Nanobody design against phosphocarrier protein NPr

The starting design is a 120-residue nanobody (VHH) that sits against helices and neighboring loops of NPr, a phosphocarrier protein from Pseudomonadota. All structures and binding outcomes here are predicted, not measured.

Target sequence: MTTAVLKIENIKGLHARASAKLVEVVERFDADATVRKDGETASGDSIMGLLMLAASIGTYIEVETRGPDAEPLLAAITALVADKFGEGD

Starting binder: QVQLQESGGGLVQPGGSLRLSCAASGLTVSNIMASWYRQAPGKERELVATTISRYNFTQYADSVKGRFTISRDNAKNTVSLQMNSLKPEDTAVYYCNLRDIEYRRSENYWGQGTQVTVSS

Here is the predicted structure of the unmutated complex.
Amino acid sequence: MTTAVLKIENIKGLHARASAKLVEVVERFDADATVRKDGETASGDSIMGLLMLAASIGTYIEVETRGPDAEPLLAAITALVADKFGEGD
Amino acid sequence: QVQLQESGGGLVQPGGSLRLSCAASGLTVSNIMASWYRQAPGKERELVATTISRYNFTQYADSVKGRFTISRDNAKNTVSLQMNSLKPEDTAVYYCNLRDIEYRRSENYWGQGTQVTVSS
């Protein structure tokens, strides 16, 4: 089990396209992700769940990964978030 | 076919330095996730350092921050881990891992490991 607290830095936050990219990253690893914000929890394989977190720019999410690839998955998610989900804002 | 060859391990005194190298053939290191893992006897394999070239991203385990540096040399197609201020708890077999995170199919390649022993 590994965890990180990540700052949302893209202007649109964890909206539909960003959530879809996060799910695609999770699917490439033999691991699961759980994303939390303000007491709400979403599975990293659920676009709708991630959208419902309503994580906007400047806010923080907590990401927890589990499974054989937990550590590399967390590193990949961290990189995606730091890259503003590829949204050159 | 992809092959990884690790080198640079050995016996070193506490406070010493070693540089591990991972030479890749059949795969270009410039656009992948490259990682070093280690496994001490009786312990689970743990991630030590990761670099992801696409995002210009580097991350280290807390236990090695400030002492270890992961780097890539695209001309030599190698990934390296510079290990400074070594401690006995760094004793482990170190593994190079290369992973393509750009495609739906995950290609995950491991080296055979190189022993690092830190002891008086």
């Amino acid at each position: 089990m590994t965890t990180a607290v990540l700052k949302i830095e893209n202007i649109k936050g964890l909206h539909a396209r960003a959530s879809a990219k996060l799910v695609e990253v999770v699917e490439r690893f033999d691991a699961d992700a759980t994303v939390r914000k303000d007491g709400e929890t979403a599975s990293g394989d659920s676009i709708m769940g991630l959208l419902m977190l309503a994580a906007s720019i400047g806010t923080y999410i907590e990401v927890e990964t589990r499974g054989p690839d937990a550590e590399p998955l967390l590193a990949a998610i961290t990189a995606l978030v730091a890259d503003k989900f590829g949204e050159g804002d | 076919q992809v092959q990884l060859q690790e080198s640079g391990g050995g016996l070193v005194q506490p406070g010493g330095s070693l540089r591990l190298s991972c030479a890749a053939s059949g795969l270009t290191v410039s656009n992948i996730m490259a990682s070093w893992y280690r496994q001490a006897p009786g312990k689970e394999r743990e991630l030590v350092a990761t670099t992801i070239s696409r995002y210009n991203f580097t991350q280290y385990a807390d236990s090695v921050k400030g002492r270890f540096t992961i780097s890539r040399d695209n001309a030599k197609n190698t990934v390296s881990l510079q290990m400074n201020s070594l401690k006995p708890e760094d004793t482990a077999v170190y593994y190079c891992n290369l992973r393509d995170i750009e495609y739906r199919r995950s290609e995950n390649y491991w080296g055979q490991g190189t022993q690092v022993t830190v002891s008086s």

Numbering runs sequentially along each chain, not by an antibody scheme. The binder's CDR1 Met33 rests on target Phe29 and Pro72, and framework Leu47 on target Glu71. In CDR2, Tyr55 meets target Ala79 and Asp83, while Phe57 covers target Ala75, Thr78 and Ala79. In CDR3, Arg99 and Ile101 both touch target Phe29; Arg99 also forms a salt bridge with target Asp69, and Ile101 a backbone hydrogen bond with target Arg28.

Each round makes swaps in the baseline, the best binder so far. Residues not marked as the target's belong to the binder.

Round 1. Per the model, the CDR3 swaps p.Arg99Ser, p.Glu102Asp, p.Tyr103Leu and p.Ser106Arg probably impair recognition. No reliable placement emerges. Serine cannot keep Arg99's salt bridge to target Asp69, a plausible cost, though the other positions, which only graze target Arg28, may also contribute.

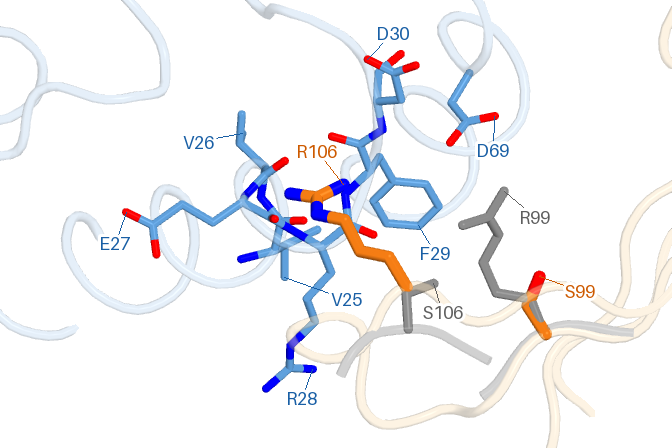
Binder p.Ser106Arg and p.Arg99Ser on the baseline pose near target Arg28, Phe29 and Asp69, with old side chains gray, new ones orange and target residues blue. These views use one predicted model apiece and draw its polar contacts as dashes; some don't hold up in repeat predictions, and the text doesn't count them.

Round 2. In a word, the prediction for p.Phe57Tyr, p.Arg99Ala, p.Ile101Leu and p.Glu102Thr is worse. The binder's position becomes uncertain. Alanine gives up the salt bridge, and tyrosine brings a hydroxyl to the largely nonpolar patch around target Ala75 and Ala79, but no swap can be singled out.

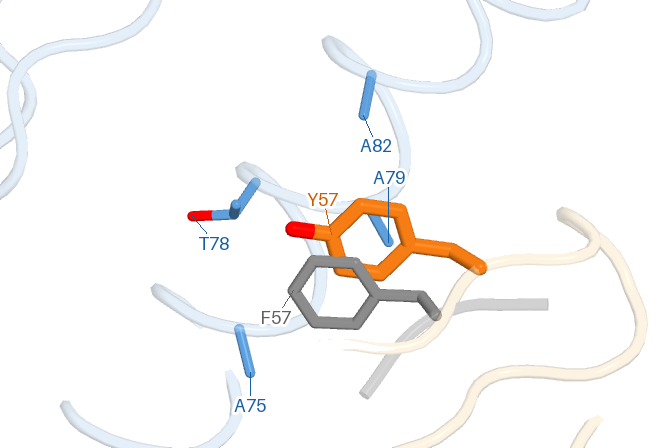
Binder p.Phe57Tyr beside target Ala75, Thr78 and Ala79.

Round 3. After p.Ile52Tyr, p.Tyr103Gly, p.Ser106Leu and p.Asn108Thr, the binder is expected to hold NPr more loosely than the baseline does. It finds no convincing pose. Ile52 in CDR2 only brushes the target's helical alanines, and the three CDR3 residues touch little or nothing, so the contacts do not explain the loss.

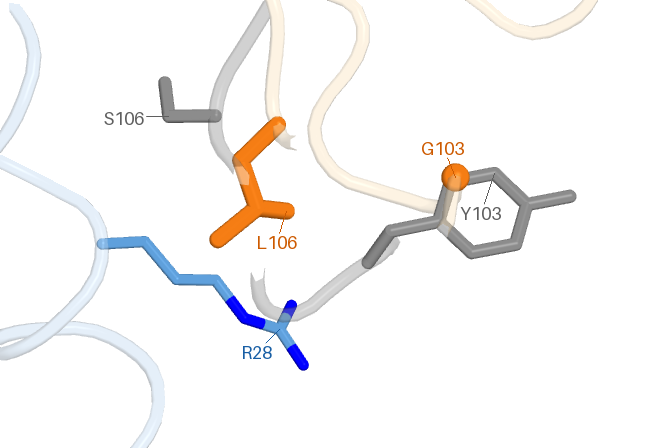
Binder p.Ser106Leu and p.Tyr103Gly on the baseline pose near target Arg28.

Round 4. In the modelled complex, the p.Tyr55Trp and p.Phe57Ile variant binds about as favorably as the baseline. The pose shifts, however. Position 55 moves to target Glu24 and Val25, and Ile57 settles on target Ala79, Leu80 and Asp83. Arg54 gains a salt bridge to target Glu24, Gln59 reaches target Ala79, and Met33 trades target Pro72 for Ala76. Gains and losses seem to cancel, and the starting design stays.

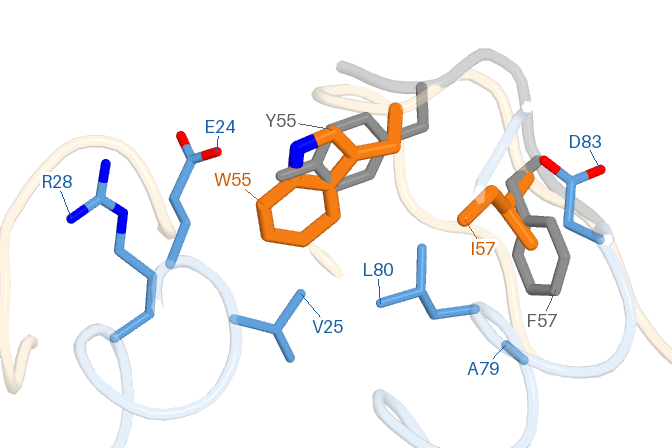
Binder p.Tyr55Trp and p.Phe57Ile near target Glu24, Val25, Ala79 and Leu80, with the old binder laid onto the new pose.

Round 5. Introducing p.Tyr55Phe, p.Phe57Ile and p.Arg99Lys increases predicted affinity. Positions 55 and 57 shift to the same sites as in round 4. Lys99 keeps arginine's contact with target Phe29 and its salt bridge to target Asp69, against which it now also packs. Met33 adds target Ala75 and Ala76, and framework Arg45 pairs with target Glu71, although Ile101 loses its backbone hydrogen bond. All three swaps enter the baseline.

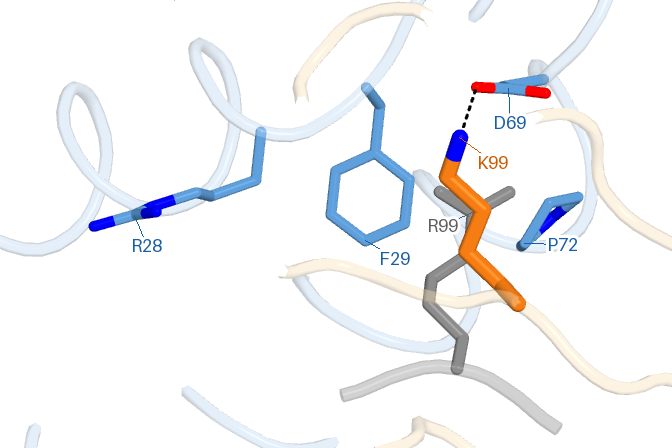
Binder p.Arg99Lys among target Phe29, Asp69 and Pro72.

Round 6. The computed effect of p.Arg105Pro is to reduce binding sharply. No dependable pose remains, although Arg105 has no steady target contact to lose. Proline restricts the backbone and may distort this version of CDR3.

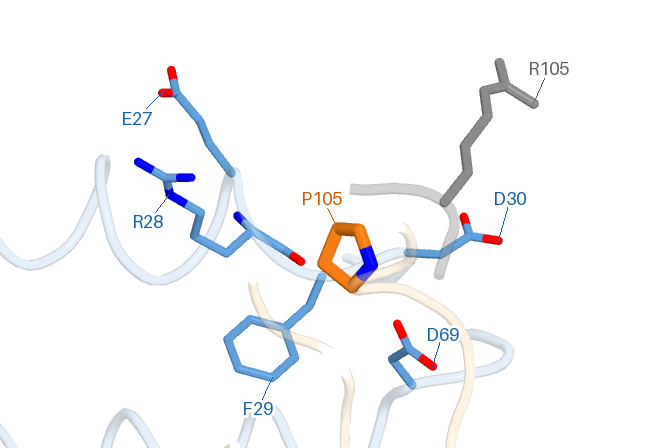
Binder p.Arg105Pro on the baseline pose near target Arg28, Phe29 and Asp30.

Round 7. Per the model, p.Ser35Asp, p.Glu102Asp and p.Asn108His probably impair recognition severely. The complex is left unresolved. In the baseline, Asn108 hydrogen-bonds to target Asp69 and touches target Pro72, Glu102 has a backbone hydrogen bond with target Arg28, and Ser35 grazes target Ala75. A bulkier ring at 108 or a charge beside that alanine could each be costly.

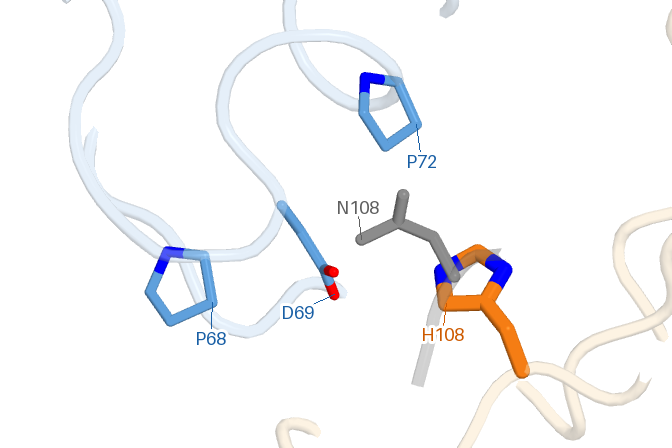
Binder p.Asn108His beside target Asp69 and Pro72.

Round 8. The predicted verdict on p.Met33Leu is much worse. Met33 lies across target Phe29, Pro72, Ala75 and Ala76, whereas the leucine variant has no settled placement. Both residues are hydrophobic, so methionine's longer, flexible, unbranched shape is probably what suits this spot.

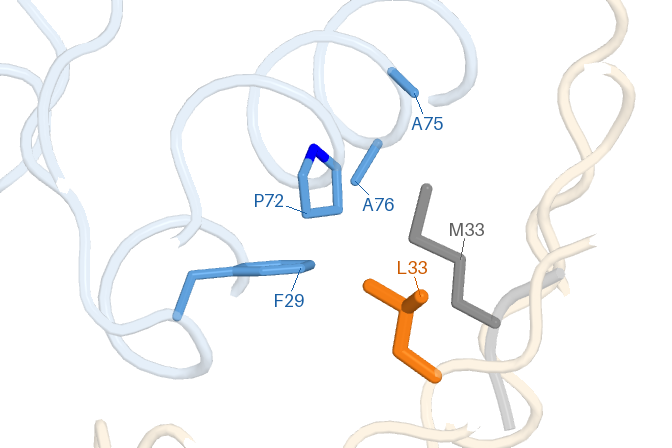
Binder p.Met33Leu among target Phe29, Pro72, Ala75 and Ala76.

Round 9. With p.Thr50Val, p.Arg54Lys and p.Ile57Tyr in CDR2, the binder is expected to hold NPr far more loosely than the baseline does. The model cannot place it reliably. Tyrosine may be too bulky for Ile57's site on target Ala79, Leu80 and Asp83. The other swaps also alter Arg54's packing against the like-charged target Arg28 and Thr50's faint touch on target Ala75, so the cause stays open.

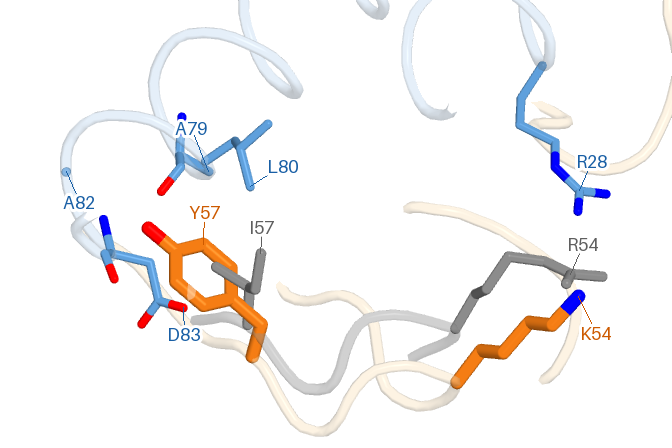
Binder p.Ile57Tyr and p.Arg54Lys on the baseline pose near target Arg28, Ala79 and Leu80.

Round 10. In the modelled complex, the p.Glu102Asp variant binds far less favorably than the baseline. It has no clear pose, so this swap alone could account for round 7. Glu102's hydrogen bond with target Arg28 is a backbone one, which does not readily explain why a shorter side chain matters.

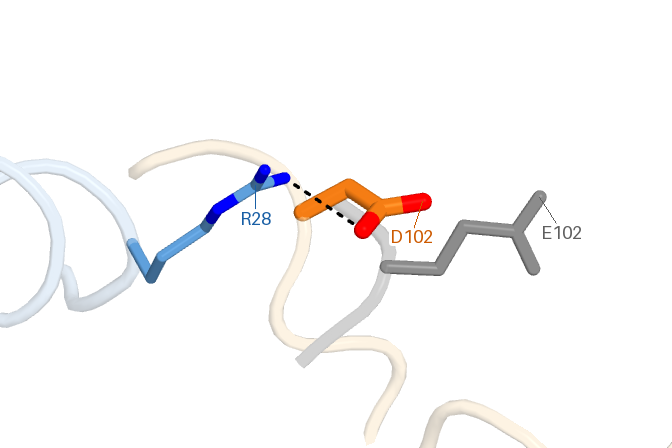
Binder p.Glu102Asp beside target Arg28.

Round 11. Introducing p.Ile101Phe greatly decreases predicted affinity. Ile101 rests against target Phe29, but the variant yields no trustworthy complex. The larger, rigid ring may crowd this part of the loop.

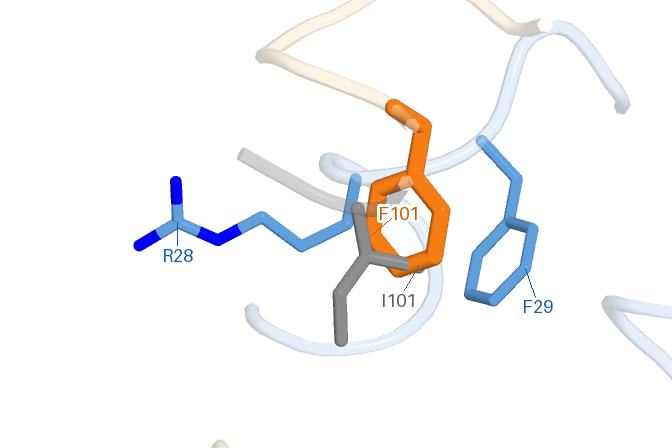
Binder p.Ile101Phe beside target Arg28 and Phe29.

Round 12. The computed effect of p.Phe55Trp is to improve binding greatly. Phe55 lies on target Glu24 and Val25; tryptophan keeps Val25, reaches Arg28 and hydrogen-bonds to Glu24, presumably through the ring NH that phenylalanine lacks. Thr50 gains target Ala79, Lys99 gains target Pro72, and Ile101 recovers its backbone hydrogen bond. This new baseline differs from the round 4 variant only at position 99, suggesting that lysine suits this arrangement better than arginine.

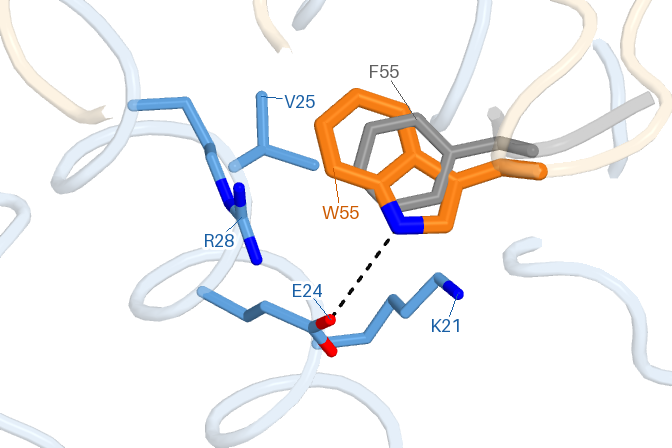
Binder p.Phe55Trp among target Glu24, Val25 and Arg28.

Round 13. Per the model, p.Met33Arg and p.Asn108Ala probably impair recognition severely. No firm pose is found. Arginine brings a charge to Met33's nonpolar site, and alanine cannot make Asn108's side-chain hydrogen bonds near target Asp69. Either might be responsible.

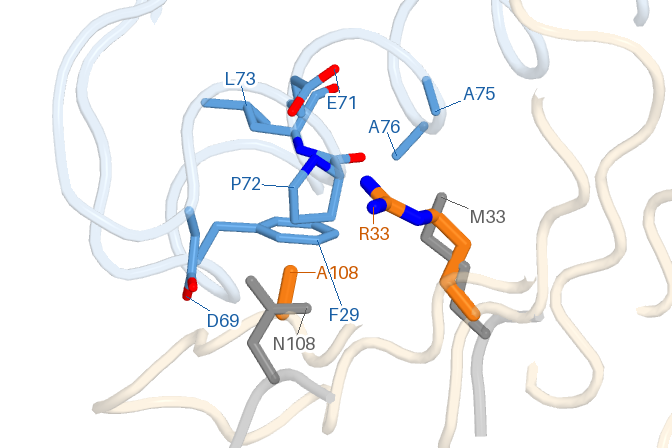
Binder p.Met33Arg and p.Asn108Ala on the baseline pose near target Phe29, Asp69, Pro72 and Ala76.

Round 14. In a word, the prediction for p.Gln59Asn, p.Lys99Leu, p.Ile101Glu and p.Ser106Tyr is better. Ser106 only grazes target Asp69, whereas Tyr106 lies against target Arg28 and Phe29 and bonds backbone to backbone with Arg28. Leu99 keeps target Phe29 and Pro72 without the salt bridge, Asn59 keeps target Ala79 but not Ala82, and Glu101 loses steady contact. Arg104 and Arg105 now hydrogen-bond to target Arg28 and Glu27 respectively, while Glu102 and Thr50 let go. The rearranged CDR3 seems to outweigh the losses, and all four swaps carry forward.

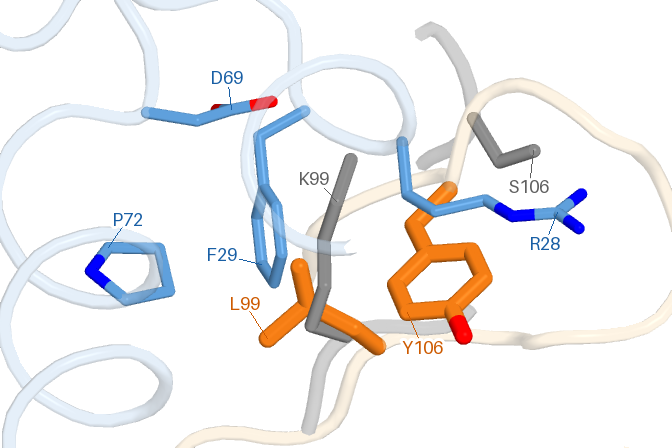
Binder p.Lys99Leu and p.Ser106Tyr among target Arg28, Phe29, Asp69 and Pro72.

Round 15. After p.Trp55Tyr, p.Asn59Gln and p.Asn108Ser, the binder is expected to hold NPr much more loosely than the baseline does. Its placement is uncertain. Tyrosine offers less surface than Trp55 to target Glu24, Val25 and Arg28, and serine may fall short of target Asp69. These seem likelier causes than Gln59, which earlier baselines accommodate.

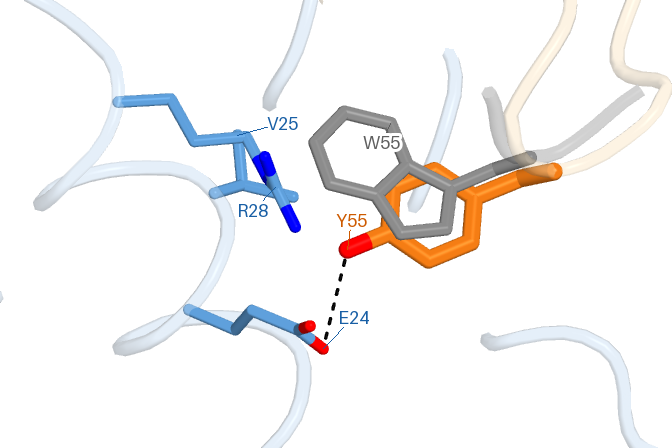
Binder p.Trp55Tyr among target Glu24, Val25 and Arg28.

Round 16. In the modelled complex, the p.Ile32Val and p.Arg105Pro variant binds more favorably than the baseline. Position 32 has no steady target contact before or after. Pro105 stays against target Phe29 and Asp30 but gives up arginine's backbone-directed hydrogen bonds and its salt bridge to Asp30. Arg104 trades its bond with target Arg28 for a salt bridge to target Glu27. In contrast to round 6, proline may suit the rearranged loop, though Val32 could also contribute. Both swaps are kept.

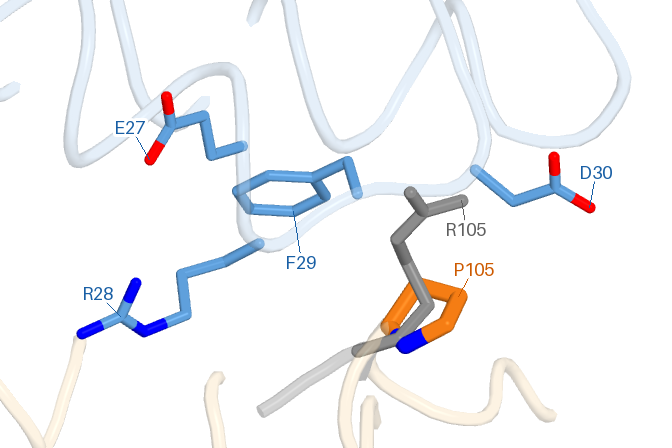
Binder p.Arg105Pro beside target Glu27, Phe29 and Asp30.

Round 17. Introducing p.Leu99Val, p.Arg104Ala and p.Tyr106Ser greatly decreases predicted affinity. Val99 still touches target Phe29 and Pro72, but Ala104 loses the salt bridge to target Glu27. Ser106 hydrogen-bonds to target Arg28's backbone yet lacks tyrosine's packing on target Arg28 and Phe29, and Trp55 also leaves that arginine. New contacts from Glu101 and Asn108 apparently do not compensate.

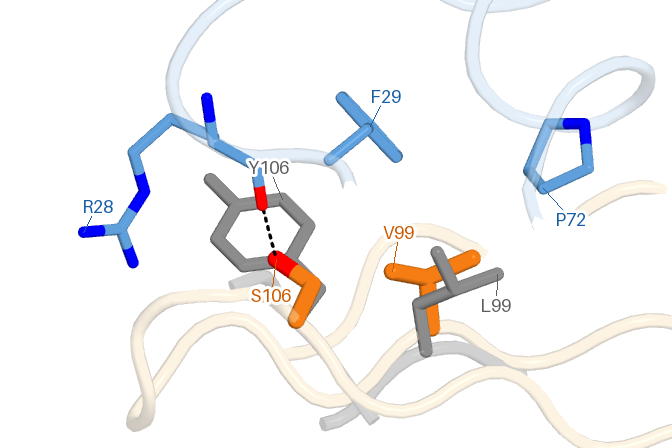
Binder p.Tyr106Ser and p.Leu99Val among target Arg28, Phe29 and Pro72.

Round 18. The computed effect of p.Ser35Gly, p.Tyr106Pro and p.Asn108Thr is to reduce binding sharply. No credible pose results. Proline lacks both an aromatic ring and a backbone NH, so it may undo Tyr106's hold on target Arg28. Threonine may also disturb the bond to target Asp69, while Ser35 has little contact to lose.

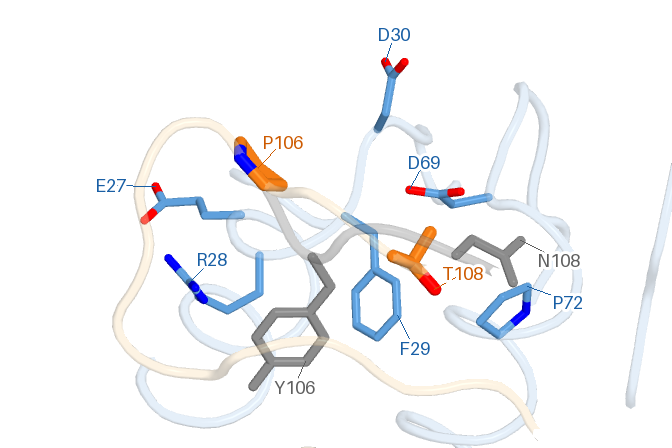
Binder p.Tyr106Pro and p.Asn108Thr near target Arg28, Phe29 and Asp69.

The best design overall comes from round 16 and is predicted to bind far better than the start, with a confidently modelled interface. It carries p.Ile32Val, p.Tyr55Trp, p.Phe57Ile, p.Gln59Asn, p.Arg99Leu, p.Ile101Glu, p.Arg105Pro and p.Ser106Tyr.

Final binder: QVQLQESGGGLVQPGGSLRLSCAASGLTVSNVMASWYRQAPGKERELVATTISRWNITNYADSVKGRFTISRDNAKNTVSLQMNSLKPEDTAVYYCNLLDEEYRPYENYWGQGTQVTVSS

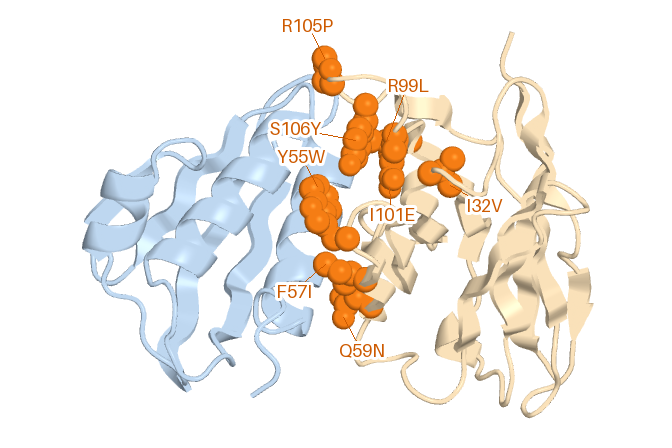
The whole final complex, with the target pale blue, the binder pale orange and side chains that differ from the start as orange spheres.

The predictions favor nonpolar cover for target Phe29, Pro72 and the helical alanines, supplied by flexible Met33 with Leu99 and Ile57. They also favor large aromatics around target Arg28: Trp55, which extends to target Glu24 and Val25, and Tyr106, which adds a backbone hydrogen bond. Polar partners meet the target's acidic residues, with Arg104 at Glu27, Asn108 at Asp69 and framework Arg45 at Glu71. The support is most direct for Met33 and Trp55, since the other positions change only in groups or not at all.

The predictions argue against leucine at 33, smaller rings at 55 in the shifted pose, and combinations that replace Asn108 or Tyr106. Phe101 and Asp102 each fare badly in the earlier CDR3. So does Pro105, which nevertheless belongs to the best design, so a CDR3 swap is best judged in the loop that will carry it.